# Designing a minibinder for phosphomethylpyrimidine kinase

The target is phosphomethylpyrimidine kinase from Gammaproteobacteria.

Target sequence: MKRINALTIAGTDPSGGAGIQADLKTFSALGAYGCSVITALVAQNTRGVQSVYRIEPDFVAAQLDSVFSDVPNRYH

Starting binder: EEYLEVVLTYYPSKGATEPERVVFRVPYSELPKLQKKAKELIYKSGLAYDPDADNEEIIKMLEEMKKEQ

In silico complex, binder last:
Amino acid sequence: MKRINALTIAGTDPSGGAGIQADLKTFSALGAYGCSVITALVAQNTRGVQSVYRIEPDFVAAQLDSVFSDVPNRYH
Amino acid sequence: EEYLEVVLTYYPSKGATEPERVVFRVPYSELPKLQKKAKELIYKSGLAYDPDADNEEIIKMLEEMKKEQ
């Protein structure tokens, strides 16, 4: 059985309209299994960005490693 | 061939008000290569946190991944 996987690498958007939130919603709507790597925590709404907390490189890399260790296993 | 669809959203420079978004597909056979390149970019650029980072490298890597499909 064939599945399409998708990965979003982005900051967060607590309003749900952009960032990993919007990408994961889009992936699910298209029938893909979505994963994420978060590069920043962002306080924002539909009017704009209020603050950004950037994730340290080591932790971004750790997320990437965790996701990539799982991708082949999720399909079989 | 099975693939991973990758969406990268990054800020092209420190203080940028709009992110850029790049979409590409990576065959599963190429995931170790993507992982290695992505880590290099994470440490080199901080994925657009450093205004002196060469953000063109992120775009170049993603375009190379598209050509390899």
């Amino acid at each position: 059985m064939k599945r399409i996987n998708a990965l979003t690498i982005a900051g967060t958007d607590p309003s749900g309209g952009a960032g990993i939130q919007a990408d994961l919603k889009t992936f699910s709507a298209l029938g893909a299994y979505g994963c994420s790597v978060i590069t920043a925590l962002v306080a924002q709404n539909t009017r704009g960005v209020q603050s950004v907390y950037r994730i340290e490189p080591d932790f971004v890399a750790a997320q990437l490693d965790s996701v990539f260790s799982d991708v082949p296993n999720r399909y079989h | 061939e099975e693939y991973l669809e990758v969406v990268l959203t990054y800020y092209p420079s420190k203080g940028a008000t709009e992110p850029e978004r790049v979409v590409f597909r990576v065959p599963y056979s190429e995931l170790p290569k993507l992982q290695k390149k992505a880590k290099e970019l994470i440490y080199k650029s901080g994925l657009a946190y450093d205004p002196d980072a060469d953000n063109e490298e992120i775009i170049k890597m993603l375009e190379e991944m598209k050509k390899e499909q």

Every structure and binding effect here is computed, not measured.

## Trial 1: L8I, Q35K

Problem: What is the expected binding outcome of L8I with Q35K?

Solution: Probably improved binding. In the binder's first helix, K35 replaces a hydrogen bond to target D65 with a salt bridge, keeps target F68 and reaches target L64. Lysine plausibly suits an acid beside hydrophobic residues. However, position 8, in the binder's first strand, also changes while still touching target I9, so neither earns sole credit. Both carry forward into the running best.

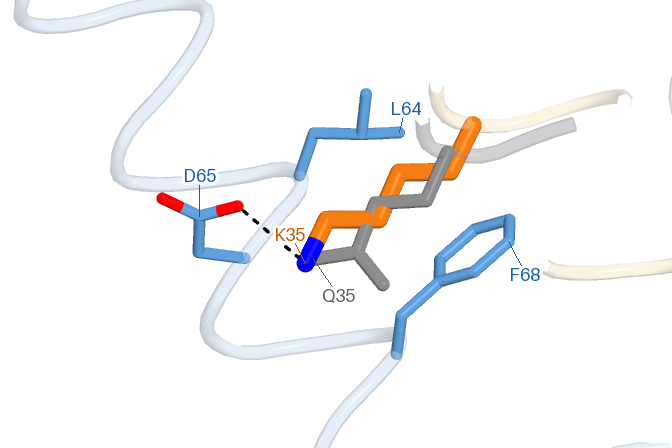
Q35K beside target L64, D65 and F68, with the old side chain gray, the new orange and target residues blue. Here and below, any dashes link polar atoms that lie close in one sampled model; the description keeps to bonds found in a majority of the models.

## Trial 2: E2Y, V6I, K39R, D50L

Problem: Say what these changes are predicted to do to the interaction.

Solution: They loosen it. At binder loop position 50, leucine still touches target R54 but loses aspartate's salt bridge and the contact with target V52, a likely cost. Binder I6 and R39 preserve their predecessors' contacts, while Y2 finds no stable partner.

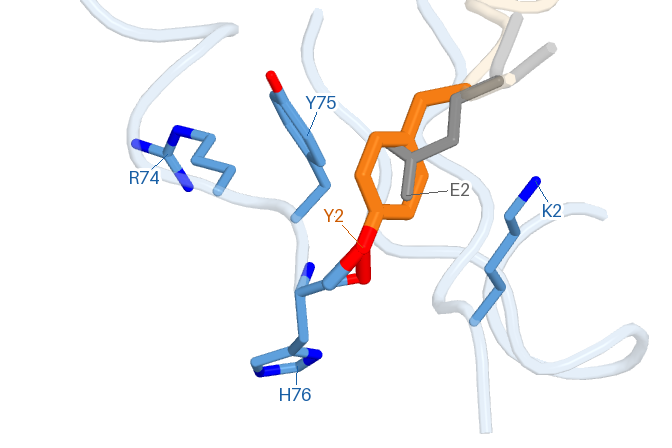
E2Y near target K2, R74, Y75 and H76.

## Trial 3: E2Y, E5N, K39L, Y49F

Problem: Pick the word for this variant's predicted binding: stronger or weaker?

Solution: Weaker. Binder loop residue Y49 lies against target A10, G11, A40 and V42, whereas phenylalanine holds none of them. Binder L39 trades a salt bridge with target D65 for contact with target A61 and L64. Either loss could matter, and the binder shifts, although its N5 preserves the backbone pairing with the target.

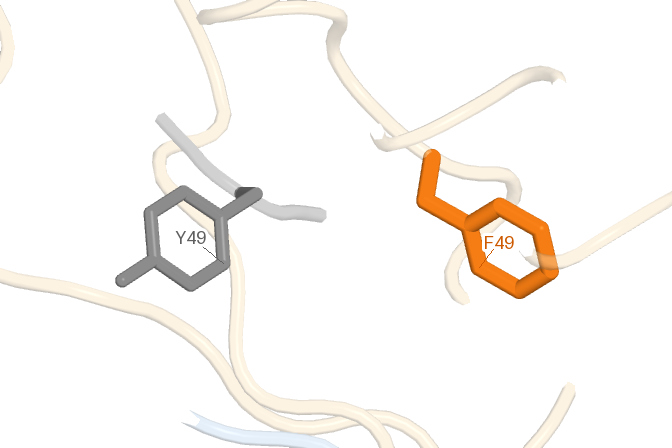
Y49F, with the old binder laid onto the new pose and no target residue close enough to draw.

## Trial 4: E2Y, Y3W, L34H, K35G

Problem: Characterise the predicted effect of these changes on binding.

Solution: Strongly unfavourable. Without a side chain, binder G35 surrenders target L64, D65 and F68, and glycine may also destabilise the helix. Next door, H34 loses target F68. Binder Y2 now touches target R3, while W3 only grazes the target.

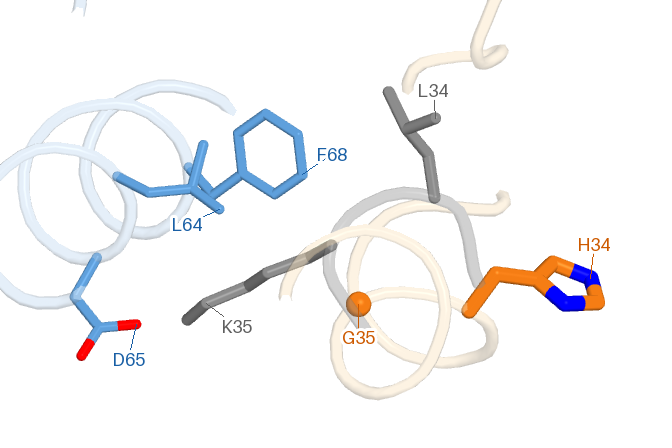
K35G and L34H opposite target L64, D65 and F68.

## Trial 5: A38L, I42K

Problem: Is predicted binding worse or better with A38L and I42K?

Solution: Worse. The larger L38 in the binder's helix reaches target V60, A61 and L64, but K42 abandons target P57 and V60, a nonpolar patch that probably suits a charge poorly. The binder shifts, and its T9 loses backbone pairing with target I9.

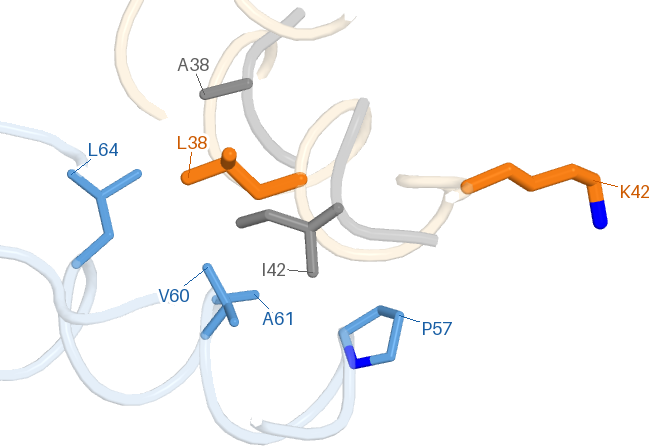
A38L and I42K near target P57, V60, A61 and L64.

## Trial 6: Y3R, R21W, Y43L, D50N

Problem: What is the expected binding outcome of these changes?

Solution: Probably much diminished binding. Binder Y43 covers target P57, D58 and A61 and hydrogen-bonds to that aspartate, while leucine retains only the proline. Salt bridges also vanish between binder R21, in the second strand, and target D23, and between binder D50 and target R54. These polar losses may add up.

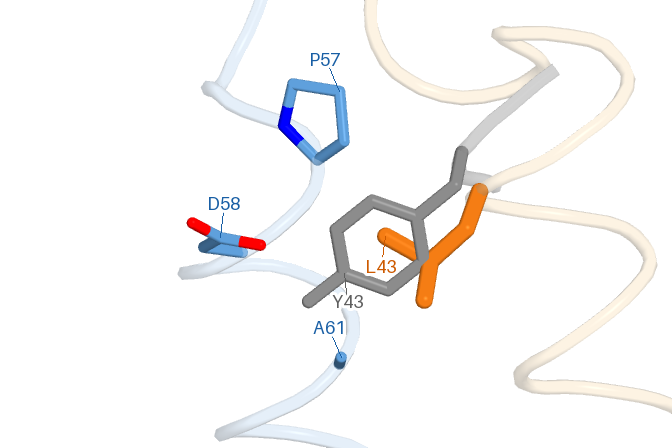
Y43L beside target P57, D58 and A61.

## Trial 7: E1Q, E5W, I8D, L47E

Problem: Say what this combination is predicted to do to the interaction.

Solution: It loosens it greatly. No reliable binding arrangement emerges, so the new contacts are unknown. Binder I8 and L47 touch target I9 and T39 in the running best, and putting acids in those packed sites may be costly.

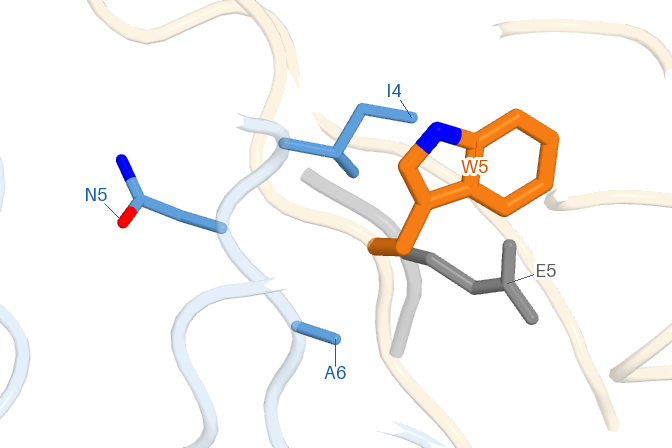
E5W near target I4, N5 and A6.

## Trial 8: E5L, I8Y, Y43R, L47K

Problem: Is this variant's predicted binding stronger or weaker?

Solution: Much weaker. Binder L5 keeps the backbone hydrogen bonds to target N5 and L7, and binder Y8 still meets target I9. The likelier trouble lies with the new charges: R43 loses target P57, D58 and A61, and K47 loses target T39. The binder shifts, and its Y49 sheds most of its contacts.

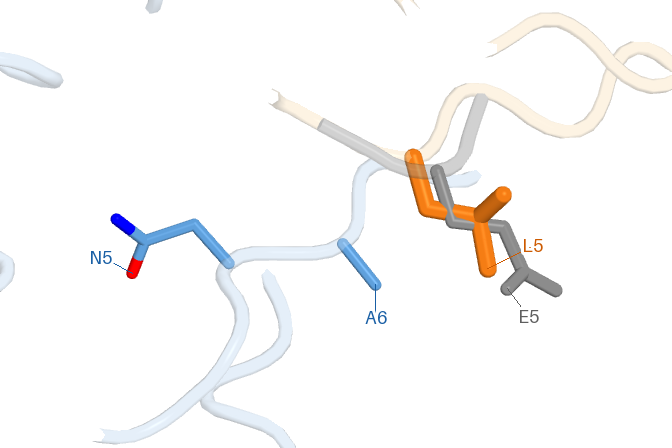
E5L beside target N5 and A6.

## Trial 9: E30K, I42K

Problem: Characterise the predicted effect of E30K with I42K.

Solution: Strongly unfavourable. Binder position 30 has no lasting target contact either way. K42 leaves target P57 and V60 for target D58, and the binder moves, breaking its K39 salt bridge and Y43 hydrogen bond. Isoleucine may be needed to seat this helix.

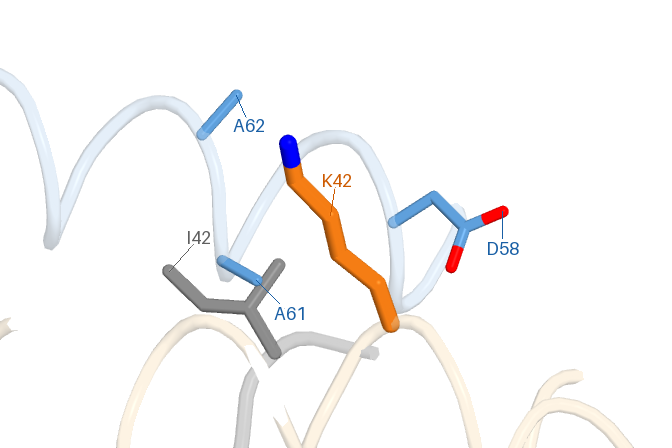
I42K near target D58, A61 and A62, with the old binder laid onto the new pose.

## Trial 10: I8V, K37Q, A38L, S45G

Problem: Is predicted binding worse or better with these changes?

Solution: Neither; it is about equal, and the running best stands. Binder L38 reaches target I9 and L64, and V8 keeps target I9. Binder positions 37 and 45 stay off the interface. Binder Y49 loses target A10 and G11, so gains and losses may cancel.

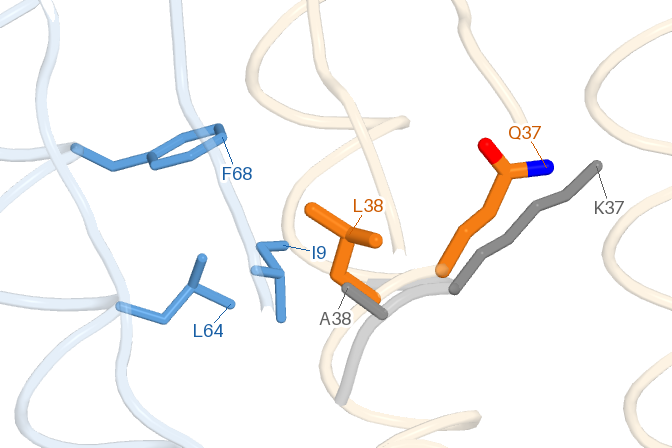
A38L and K37Q, with target I9, L64 and F68.

## Trial 11: E2D, K35Y, Y43K, L47P

Problem: What is the expected binding outcome of this set?

Solution: Probably much diminished binding. The binder finds no dependable placement, leaving the cause uncertain. The changes remove the side chains that form a salt bridge with target D65, hydrogen-bond to target D58 and rest against target T39.

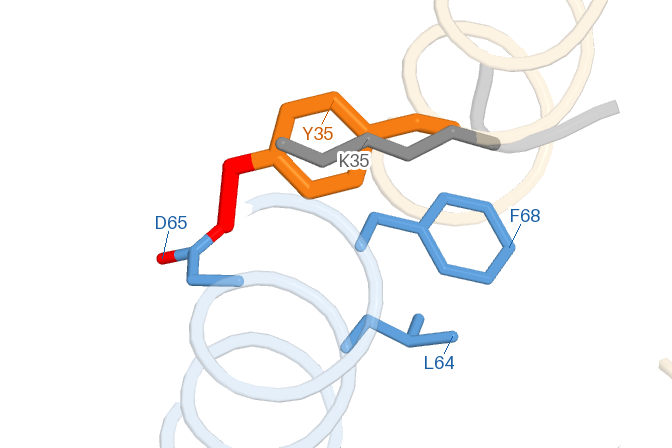
K35Y near target L64, D65 and F68.

## Trial 12: E5I, I42M

Problem: Say what E5I with I42M is predicted to do to the interaction.

Solution: The pair loosens it greatly. Binder I5 maintains the strand pairing, and M42 adds target T39 and R54 to isoleucine's contacts. Yet the binder shifts, pulling its L31 off target V71 and its K35 off target F68. Methionine may fit less well than compact, branched isoleucine, though its effect is not isolated.

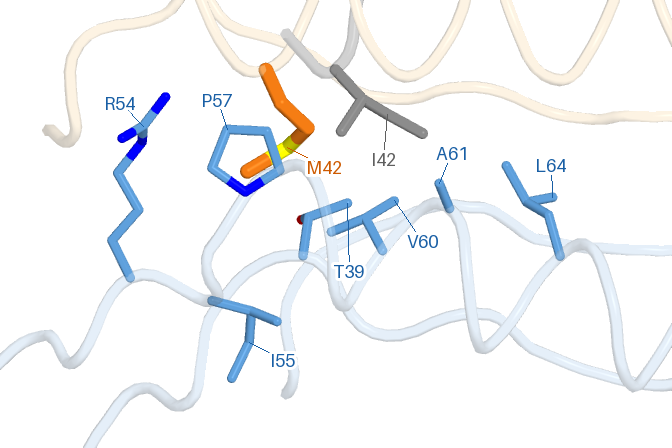
I42M among target T39, R54, P57 and V60.

## Trial 13: A38L, I59V

Problem: Is predicted binding stronger or weaker with A38L and I59V?

Solution: Stronger. Binder A38 only brushes target L64, whereas leucine nestles against target I9, L64 and F68, apparently filling a hydrophobic gap. Position 59, in the binder's second helix, stays off the interface. That makes L38 the likelier contributor, although trials 5 and 10 show that its companions matter. Both changes join the running best.

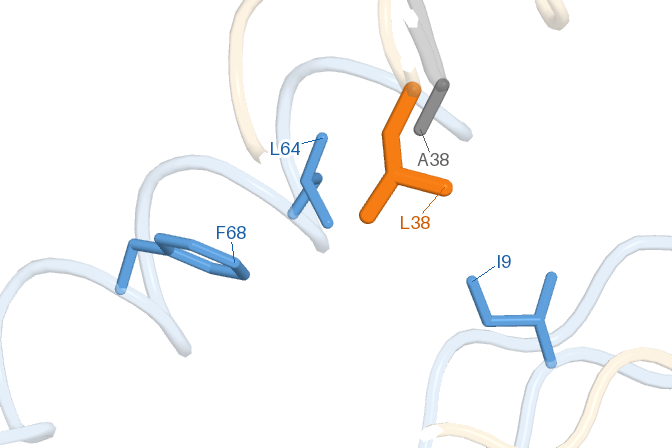
A38L against target I9, L64 and F68.

## Trial 14: E2F, T9N, Y28S, L34H

Problem: Characterise the predicted effect of these changes.

Solution: Favourable: binding improves. Near the binder's N-terminus, F2 exchanges a salt bridge with target R3 for hydrophobic contact with target V71 and Y75. Binder N9 keeps its backbone pairing with target I9 and adds a hydrogen bond to target D23. These gains seem to outweigh S28 losing target N5 and P72, and H34 losing target F68. All four carry forward.

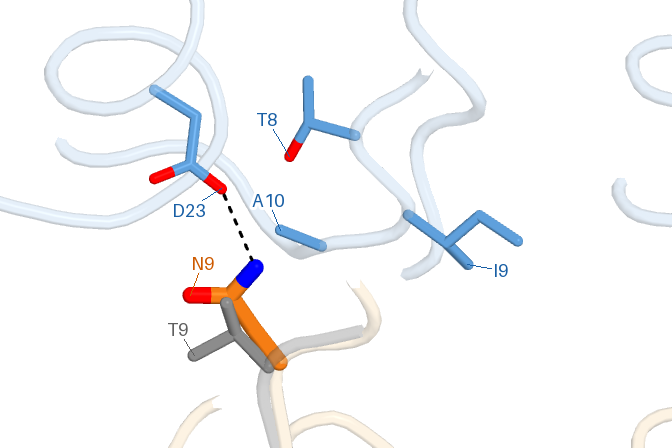
T9N beside target I9, A10 and D23.

## Trial 15: F2E, V7T, K35N, Y43K

Problem: Is predicted binding worse or better with this combination?

Solution: Worse. Binder E2 pairs with target K2 but leaves target V71 and Y75. The more polar T7 keeps the strand pairing but loses target F27. Binder N35 offers target D65 only a hydrogen bond, and K43 loses all of tyrosine's contacts. The cost is probably shared.

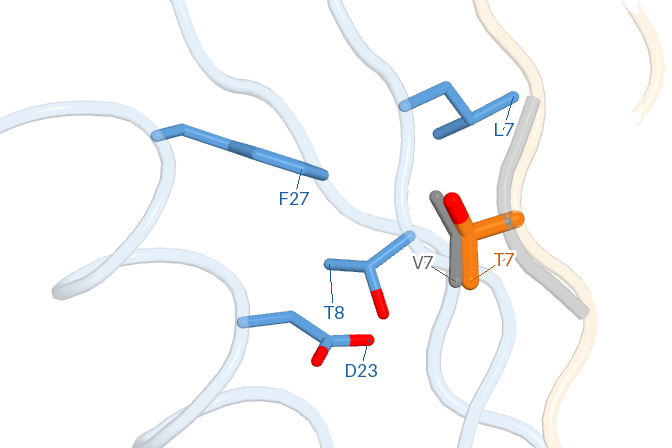
V7T near target L7, T8, D23 and F27.

## Trial 16: F2Y, K35H, Y43Q, Y49F

Problem: What is the expected binding outcome of these changes?

Solution: Probably diminished binding. Binder Y2 keeps phenylalanine's contacts, and H35 hydrogen-bonds to target D65 in place of the salt bridge. Binder Q43 merely skims tyrosine's site. F49 again leaves target A10, G11, A40 and V42, touching only target T39, which suggests that the hydroxyl helps position this ring.

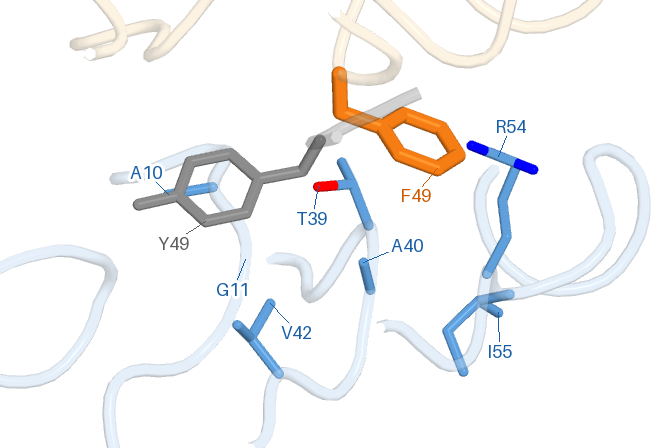
Y49F near target A10, G11, T39, A40 and V42.

## Trial 17: E1A, K35Y, L38K, Y49D

Problem: Say what this set is predicted to do to the interaction.

Solution: It loosens it greatly. The modelled complex is too uncertain to show contacts. Plausibly, charges at binder positions 38 and 49 suit their largely nonpolar sites badly, while Y35 cannot form a salt bridge with target D65.

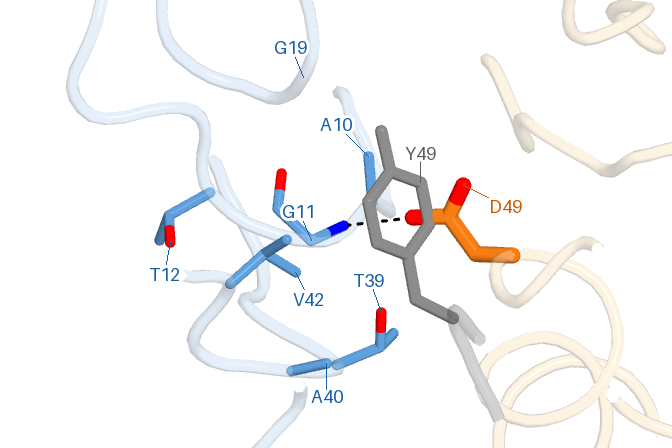
Y49D near target A10, G11, A40 and V42.

## Trial 18: R21Y, L38Q

Problem: Is predicted binding stronger or weaker with R21Y and L38Q?

Solution: Much weaker. Binder Y21 loses the salt bridge to target D23, and polar Q38 loses target I9, L64 and F68. Neither finds a replacement, and binder L47 and A48 lose their contacts too. Both the charge pair and the hydrophobic packing may matter.

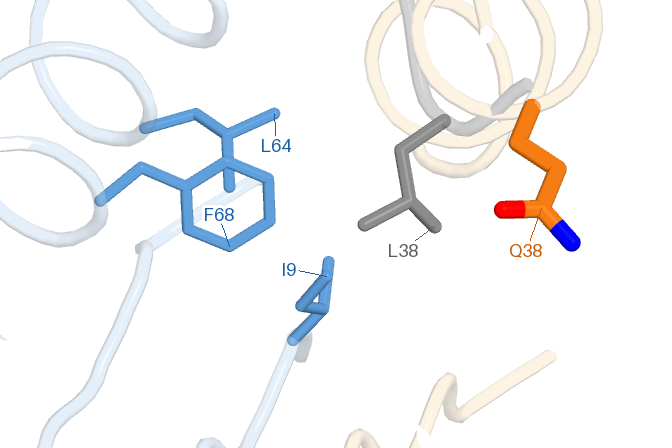
L38Q opposite target I9, L64 and F68.

## Trial 19: L4Y, Y11V

Problem: Characterise the predicted effect of L4Y with Y11V.

Solution: Strongly unfavourable. In the binder's first strand, Y4 adds target L7 and V71 to leucine's contacts, while V11 loses a faint contact with target V49. Binder F2 loses target Y75, and binder Y49 loses target A10. Crowding is possible, but the contacts do not explain so large a drop.

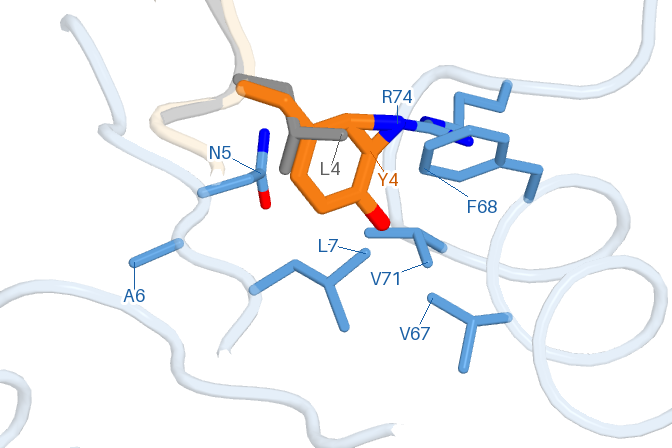
L4Y among target N5, A6, L7, F68 and V71.

## The overall best design

The best design comes from trial 14 and is predicted to bind far better than the start. It carries E2F, L8I, T9N, Y28S, L34H, Q35K, A38L and I59V.

Final binder: EFYLEVVINYYPSKGATEPERVVFRVPSSELPKHKKKLKELIYKSGLAYDPDADNEEIVKMLEEMKKEQ

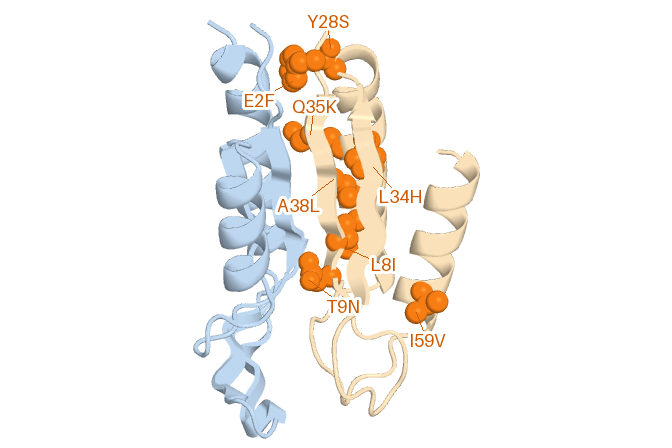
The final complex, with the target pale blue, the binder pale orange and side chains that differ from the start as orange spheres.

## What this target wants

Because changes come in groups, individual preferences are inferences. The predictions favor a binder strand whose positions 5, 7 and 9 pair with the backbone of target N5, L7 and I9.

They also favor nonpolar side chains on nonpolar patches: binder F2 on target V71 and Y75, binder L4 and L31 on target F68, and binder V7 on target F27. Binder I8 meets target I9, binder L38 fits among target I9, L64 and F68, and binder I42 covers target P57 and V60. Tyrosine is preferred at binder position 43, against target P57, D58 and A61, and at position 49, against target A10, G11, A40 and V42.

Complementary polar partners complete the modelled interface: binder K35 and K39 for target D65, binder R21 and N9 for target D23, and binder D50 for target R54.

The predictions argue against charges at binder positions 8, 38, 42 and 47, against replacing Y43 or Y49, and against giving up those salt bridges. Extra bulk also calls for caution: binder M42 and Y4 each touch more of the target, yet both belong to designs predicted to bind much more weakly.